The target is ribosomal-protein-alanine acetyltransferase from Peptoniphilus, possibly just one domain of it.

Target sequence: MEIKQTKNRFYVGEADRPTAHLDYREIDEHTVEAYHTVVRPELQGQGIAKKLLDRLMEYVKANDLKVVASCSYVDVKMREDAEYDKYLER

Starting binder: QSARELFLRLFEEYKIKDLDPEAFRELLGAFMLFVADEEDLNEEKARRIFERIYPVIRRRWRRRRRRRQ

Structure prediction before any mutation:
């Protein structure tokens, strides 16, 4: 299953009709906001939400960014992971 | 016993009464995403997930309330 990236989301499926996606926006040159995560029922049980987060974190690490987690799923997941927690903007 | 039914039962069990609609949507949404990553969901797993996410949601909710005042 391939996770793709546009300038404002990581997603599975078609760009205009994804079956799962994590949306983000650049707040400034050092910070992105992760604000919305969706996984359609047909992808349940496959760890897709976590895979989308891992792809976001690859991007964040590669660009030395911080994350504002206005999406509650991202907030909780990043706090639970000692490595990811370091990138979480408070 | 759907994930939604499990959530509602846990919500009632913990006697959470003062959560506003925005915080409720955040709690439900996060719960559904966590359970979407689980294989073989059961009541025990659902309870542990609920207990992992609720404190974070409550903190976010309380912070928003203070800023509005």
């Amino acid at each position: 299953m391939e996770i793709k990236q546009t300038k404002n989301r990581f997603y599975v499926g078609e760009a205009d009709r994804p079956t799962a996606h994590l949306d983000y926006r650049e707040i400034d040159e050092h910070t992105v906001e992760a604000y919305h995560t969706v996984v359609r029922p047909e992808l349940q049980g496959q760890g897709i939400a976590k895979k989308l987060l891992d792809r976001l974190m690859e991007y964040v690490k590669a660009n030395d960014l911080k994350v504002v987690a206005s999406c509650s799923y991202v907030d909780v997941k990043m706090r639970e992971d000692a490595e990811y927690d370091k990138y979480l903007e408070r | 016993q759907s994930a939604r039914e499990l959530f509602l039962r846990l919500f009632e069990e913990y006697k959470i009464k003062d959560l506003d609609p925005e915080a409720f949507r955040e709690l439900l949404g996060a719960f559904m995403l966590f359970v979407a990553d689980e294989e073989d969901l059961n009541e025990e797993k659902a309870r542990r997930i609920f207990e992992r996410i609720y404190p974070v949601i409550r903190r976010r909710w309380r912070r928003r309330r203070r800023r509005r005042q």

Every structure and outcome we discuss is a computed prediction, and none has been measured.

## Round 1: D37N

We begin with D37N, in the binder's second helix. Asp37 lies against the target's Gly47 and Ala49, and hydrogen-bonds to Tyr73 and the backbone of Ile48, Ala49 and Lys50.

The modelled interface deteriorates sharply, and the starting design remains our template. With asparagine, the binder cannot be placed reliably. Those target residues begin a helix, where exposed backbone NH groups welcome a negative charge, so a neutral amide is probably a poor substitute.

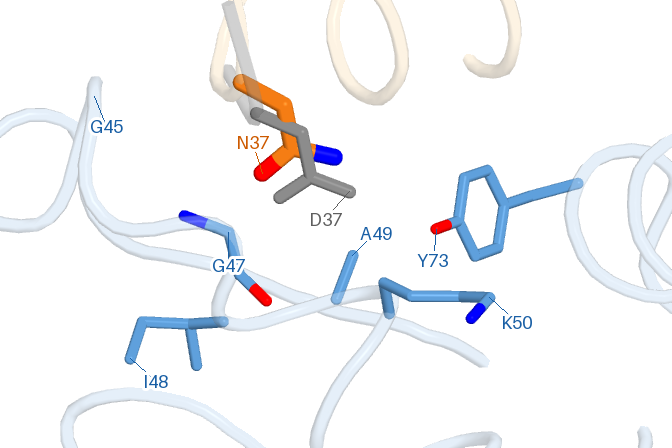
D37N near the target's Ile48, Ala49 and Lys50, with the old side chain gray, the new one orange and target residues blue. These views use one predicted model apiece and draw its polar contacts as dashes; only those that persist from model to model count as bonds in the text.

## Round 2: R9K

Next is R9K, in the binder's first helix, where Arg9 has no consistent contact with the target.

The design ranks about level, so the template stays. Lysine makes no lasting contact either, and exchanging positive residues away from the interface seems to matter little.

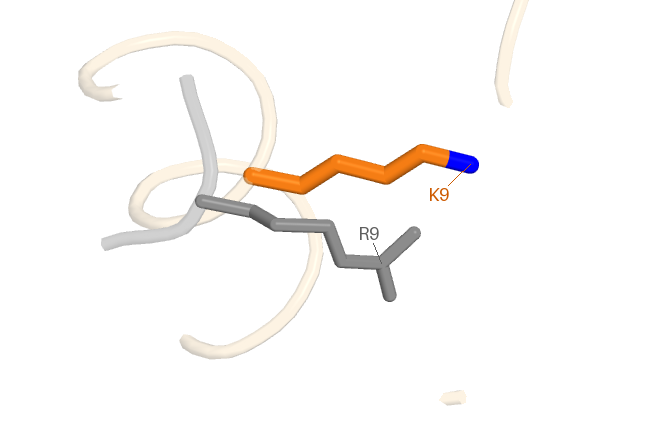
R9K, with no target residue near enough to draw.

## Round 3: L33I

Back in the second helix, we try L33I. Leu33 rests against the target's Thr37, Val39 and Tyr73.

The edit is computed to be favorable and enters the template. Isoleucine keeps Thr37 and Tyr73 but gives up Val39, and the binder's Asp37 loses its hydrogen bond to Tyr73. Branching nearer the backbone may suit this patch, though the contacts alone don't explain the gain.

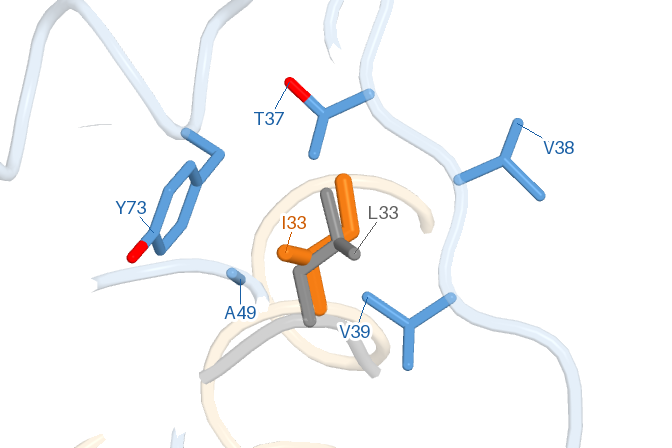
L33I beside the target's Thr37, Val39 and Tyr73.

## Round 4: A30N

One helical turn earlier comes A30N. The binder's small Ala30 touches the target's Ser72.

This design ranks far lower, and we keep alanine. No dependable arrangement of the complex emerges. Asparagine's amide may fit badly in this space, and the residue is also a poor helix former.

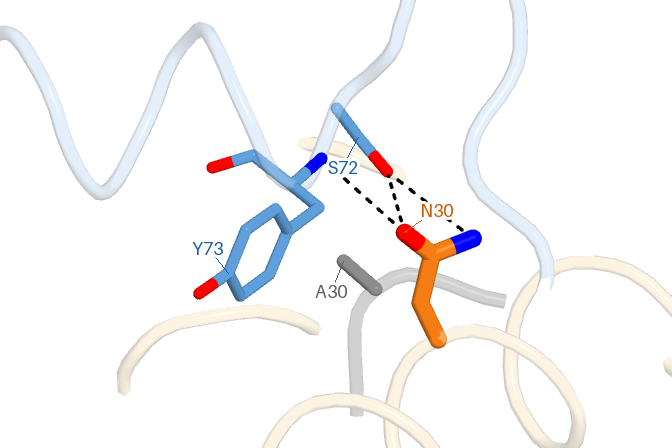
A30N beside the target's Ser72 and Tyr73.

## Round 5: F34L

Now consider F34L. The binder's Phe34 lays its ring against Tyr73, Val76 and Lys77 on a target helix.

The edit is predicted to destabilize the complex considerably, so phenylalanine stays. Leucine reaches Tyr73 and Lys77 but misses Val76. The binder's Asp37 also loses hold of Ala49, although its Glu26 gains a hydrogen bond to Ser72. Leucine is probably too small to replace a broad ring here.

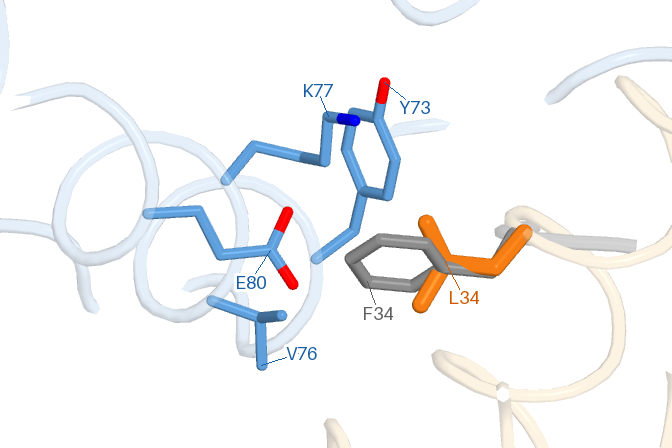
F34L facing the target's Tyr73, Val76 and Lys77.

## Round 6: R60E

R60E reverses a charge in the binder's third helix. Arg60 forms a salt bridge with the target's Asp75 and hydrogen-bonds to the backbone of Ala69 and Ser70.

By the score, little changes, and the template keeps arginine. Glutamate drops those contacts and pairs with the target's Arg79, while the binder's Glu26 and Ala30 gain hydrogen bonds to Ser72. The new interactions plausibly offset the lost ones.

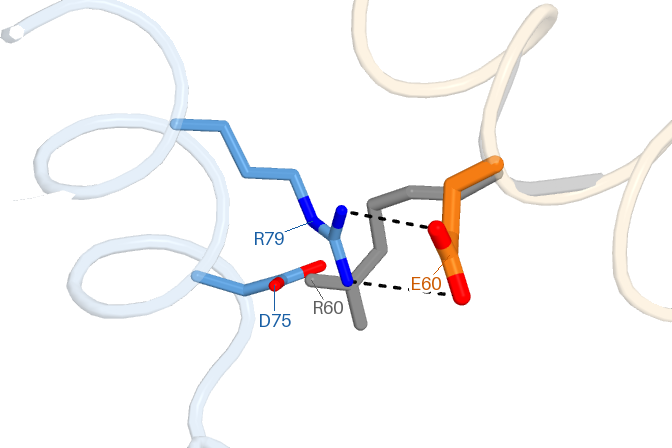
R60E near the target's Asp75 and Arg79, with the old binder overlaid on the new pose.

## Round 7: D37H

With D37H we return to the binder's Asp37, which hydrogen-bonds to the target backbone from Ile48 to Lys50.

The result is far inferior by the score and is set aside. The model finds no convincing placement for the binder. Histidine is bulkier and, like asparagine, lacks the negative charge, supporting the idea that this site needs a compact carboxylate.

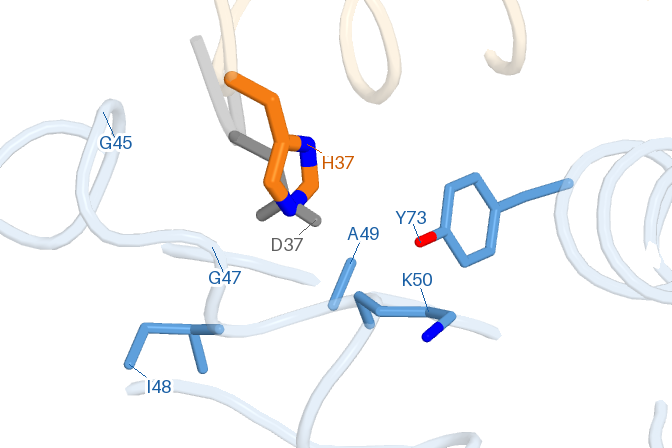
D37H near the target's Gly47, Ile48, Ala49 and Lys50.

## Round 8: R52E

R52E sits in the binder's third helix. Arg52 makes a salt bridge with the target's Glu80, but also lies near the positive Lys77.

The edit is computed to be strongly unfavorable, so Arg52 remains. Glutamate ends up against Glu80, and repulsion between the two acids is the likely cost.

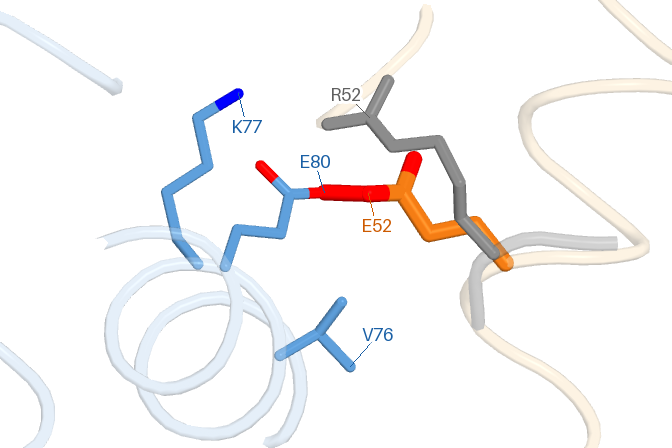
R52E near the target's Lys77 and Glu80.

## Round 9: I57H

Further along that helix we try I57H. The binder's Ile57 only grazes the target's Ser72.

The design ranks much lower and is dropped. Histidine does hydrogen-bond to Ser72, and the binder gains contacts with Val39 and Tyr73. However, its Ala30 leaves Ser72 and its Ile53 leaves Val76. The polar ring may disturb how the binder's helices sit together.

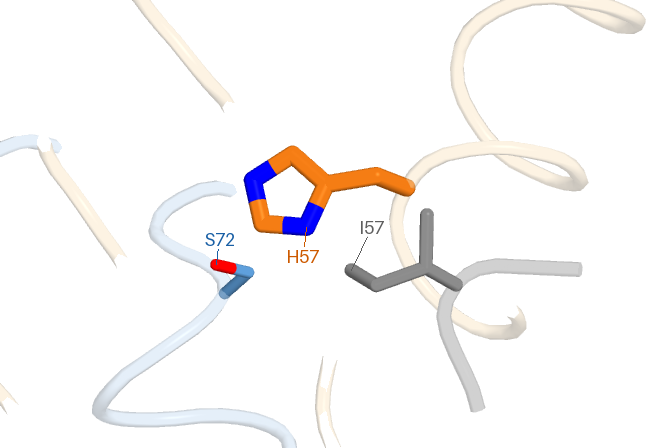
I57H beside the target's Ser72.

## Round 10: E38D

E38D shortens an acidic side chain in a binder loop. Glu38 has only a glancing contact with the target's Gly45.

The modelled interface deteriorates, and the template is unchanged. Aspartate is just as distant, while the binder's Asp37 regains its bond to Tyr73 and its Val56 meets Asp75. These contacts don't account for the decline.

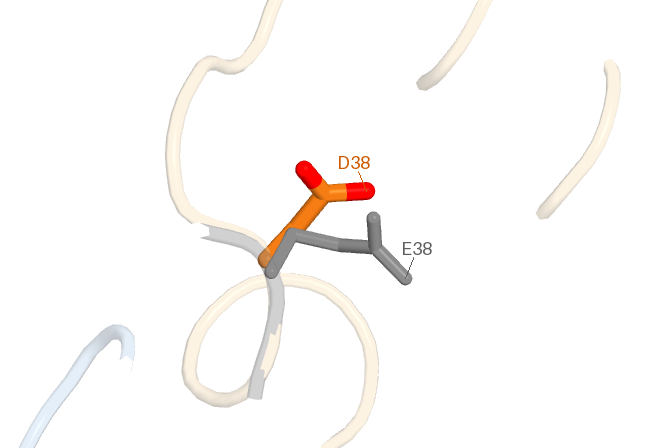
E38D, with no target residue within drawing range.

## Round 11: F34K

F34K puts a flexible, charged chain in place of the binder's Phe34, which covers the target's Tyr73, Val76 and Lys77.

A large destabilization of the complex is predicted, and we retain phenylalanine. The binder's position becomes uncertain. Lysine lacks the ring's flat surface and would bring positive charge toward Lys77, both of which probably hurt.

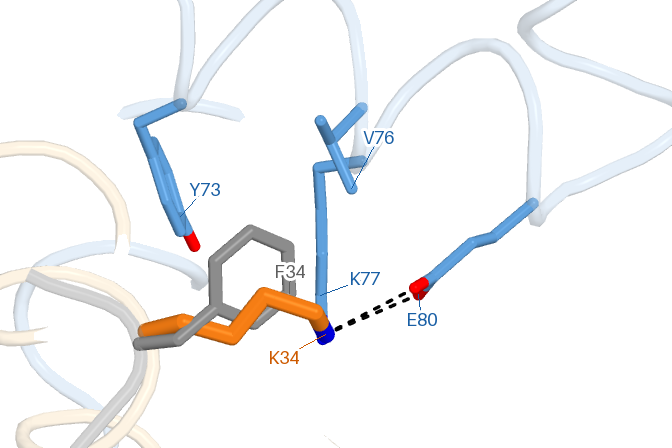
F34K near the target's Tyr73, Val76, Lys77 and Glu80.

## Round 12: R60H

Next comes R60H. The binder's Arg60 links the target's Asp75 with the backbone of Ala69 and Ser70.

By the score this is far inferior, so arginine stays. Histidine hydrogen-bonds to Asp75, and the binder's Asp37 recovers its bond to Tyr73, but the salt bridge and both backbone bonds disappear. Since glutamate was tolerated, what seems to count is having a charged partner, whether Asp75 or Arg79.

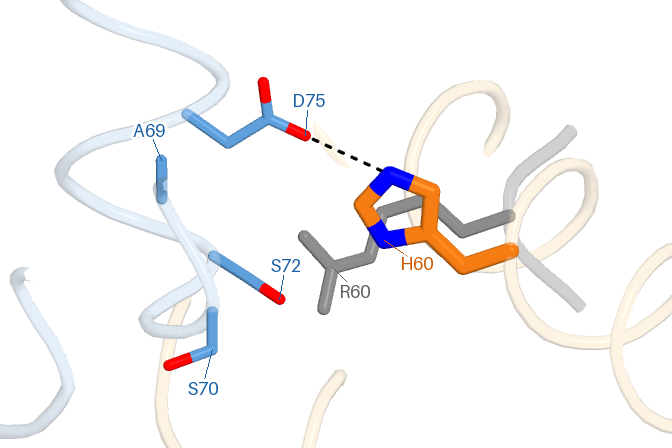
R60H near the target's Ala69, Ser70 and Asp75.

## Round 13: A30T

With A30T we revisit the binder's Ala30, whose methyl group meets the target's Ser72.

The modelled interface improves, and Thr30 joins the template. Threonine touches both Ser72 and Tyr73. The binder's Glu26 now hydrogen-bonds to Ser72, and its Ala36 reaches Val39. A compact, branched side chain apparently fills this space in a way asparagine's amide cannot.

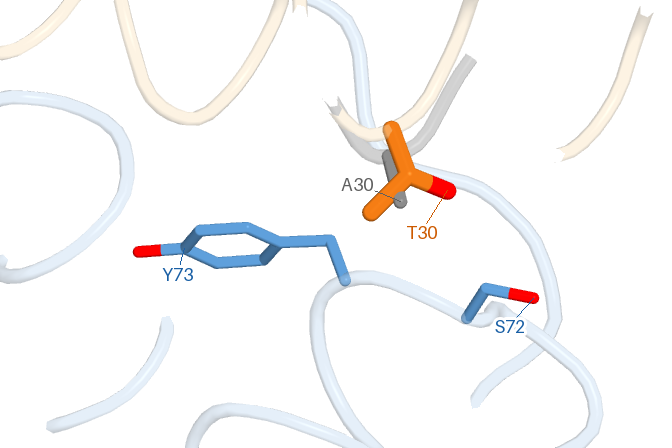
A30T beside the target's Ser72 and Tyr73.

## Round 14: I33D

I33D introduces an acid where the binder's Ile33 lies against the target's Thr37 and Tyr73.

The edit is computed to be unfavorable, and isoleucine is kept. Aspartate touches the same pair and the binder's Asp37 bonds to Tyr73 again, but its Ile53 loses Val76. Partly burying a charge where leucine and isoleucine both fit is probably costly.

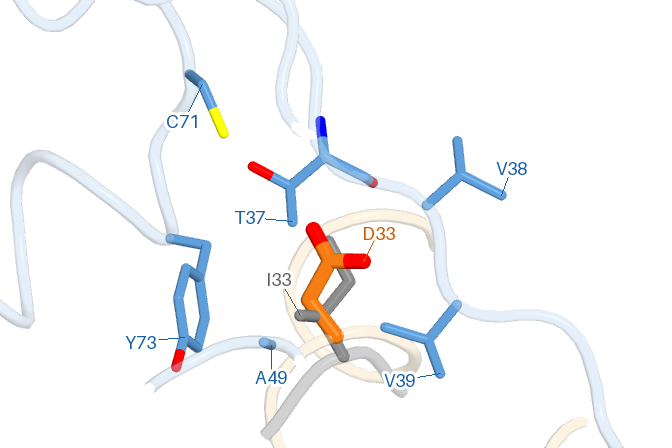
I33D near the target's Thr37, Val39 and Tyr73.

## Round 15: A36G

A36G removes a methyl group from the binder's second helix. Ala36 touches the target's Val39 and Gln44 and shares a backbone hydrogen bond with Gly45.

This edit is predicted to stabilize the complex, and we carry it forward. Glycine gives up Val39 and Gln44 but keeps the Gly45 bond, and the binder's Asp37 adds a backbone bond to Gly47. Losing the methyl likely lets the two backbones settle closer.

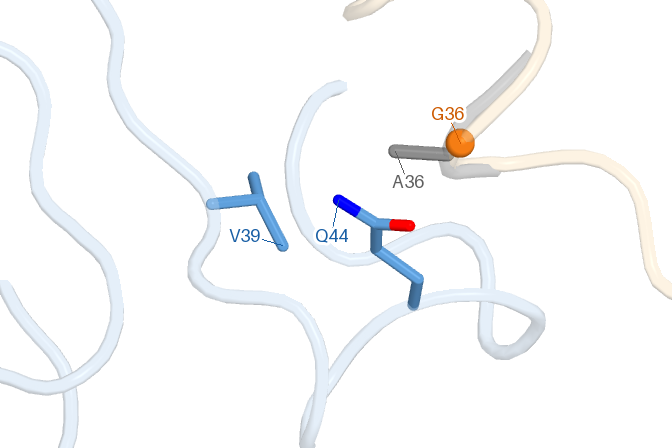
A36G beside the target's Val39 and Gln44.

## Round 16: F34W

F34W enlarges the ring of the binder's Phe34, which contacts the target's Tyr73, Val76 and Lys77.

The design ranks higher and becomes the template. Tryptophan trades Tyr73 for Glu80 while keeping Val76 and Lys77. The binder's Thr30 now hydrogen-bonds to Ser72 and the Tyr73 backbone and touches Val76, as Glu26 loses its Ser72 bond. The binder's Arg52 also no longer sits near Lys77. Alongside leucine and lysine, this suggests a preference for a broad aromatic surface.

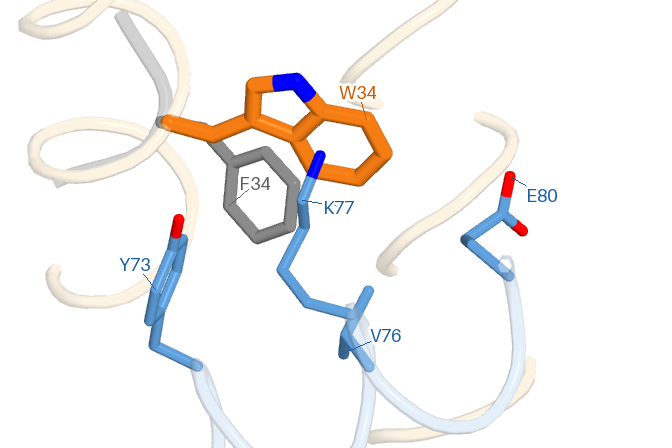
F34W facing the target's Val76, Lys77 and Glu80.

## Round 17: R52H

R52H changes the binder's Arg52, which leans against the target's Glu80 and forms a salt bridge with it.

The edit is computed to be roughly neutral, and the template keeps arginine. Histidine only brushes Val76 and Glu80. The salt bridge thus appears dispensable in this template, so glutamate's earlier penalty probably came mainly from repulsion.

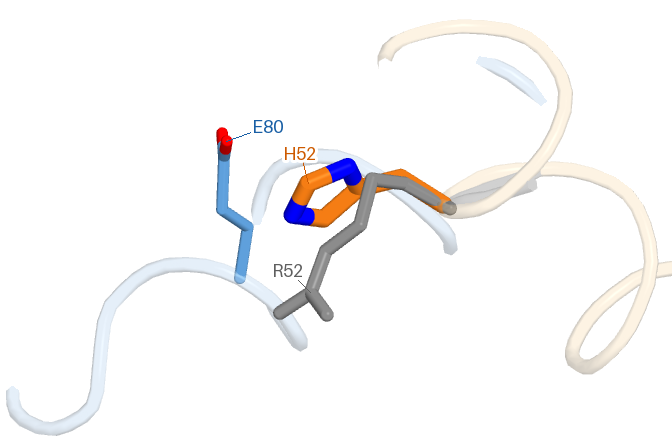
R52H beside the target's Glu80.

## What the predictions favor

The best design carries A30T, L33I, F34W and A36G, and ranks far higher than the start, with a confidently predicted interface.

Final binder: QSARELFLRLFEEYKIKDLDPEAFRELLGTFMIWVGDEEDLNEEKARRIFERIYPVIRRRWRRRRRRRQ

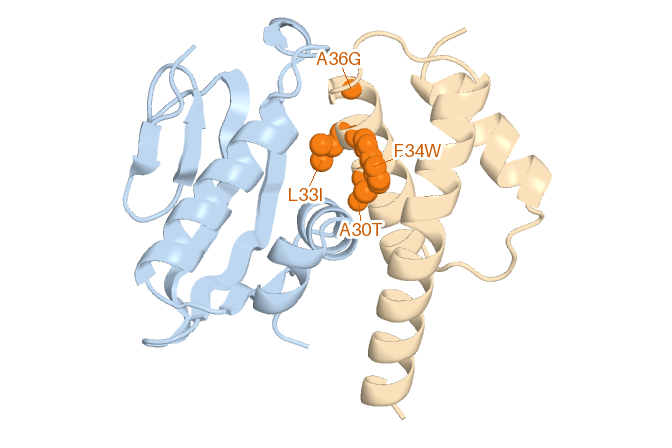
The final complex, with the target pale blue, the binder pale orange and the side chains that differ from the start as orange spheres.

The predictions favor a binder whose second helix does much of the work. Position 37 needs aspartate, facing the target backbone from Ile48 to Lys50, with glycine at 36 beside the target's Gly45. Position 34 prefers a large aromatic ring over the target's Val76 and Lys77, and position 33 a branched hydrophobic residue against Thr37 and Tyr73. Threonine at 30 suits the target's Ser72 and Tyr73.

In the binder's third helix, Ile53 and Val56 cover the target's Val76, and position 60 does best with a charged residue that can pair with Asp75 or Arg79. Position 52 accepts arginine or histidine.

In the binder, the predictions argue against replacing Asp37, a small or charged residue at 34, asparagine at 30, an acid at 33 or 52, histidine at 57 or 60, and shortening Glu38.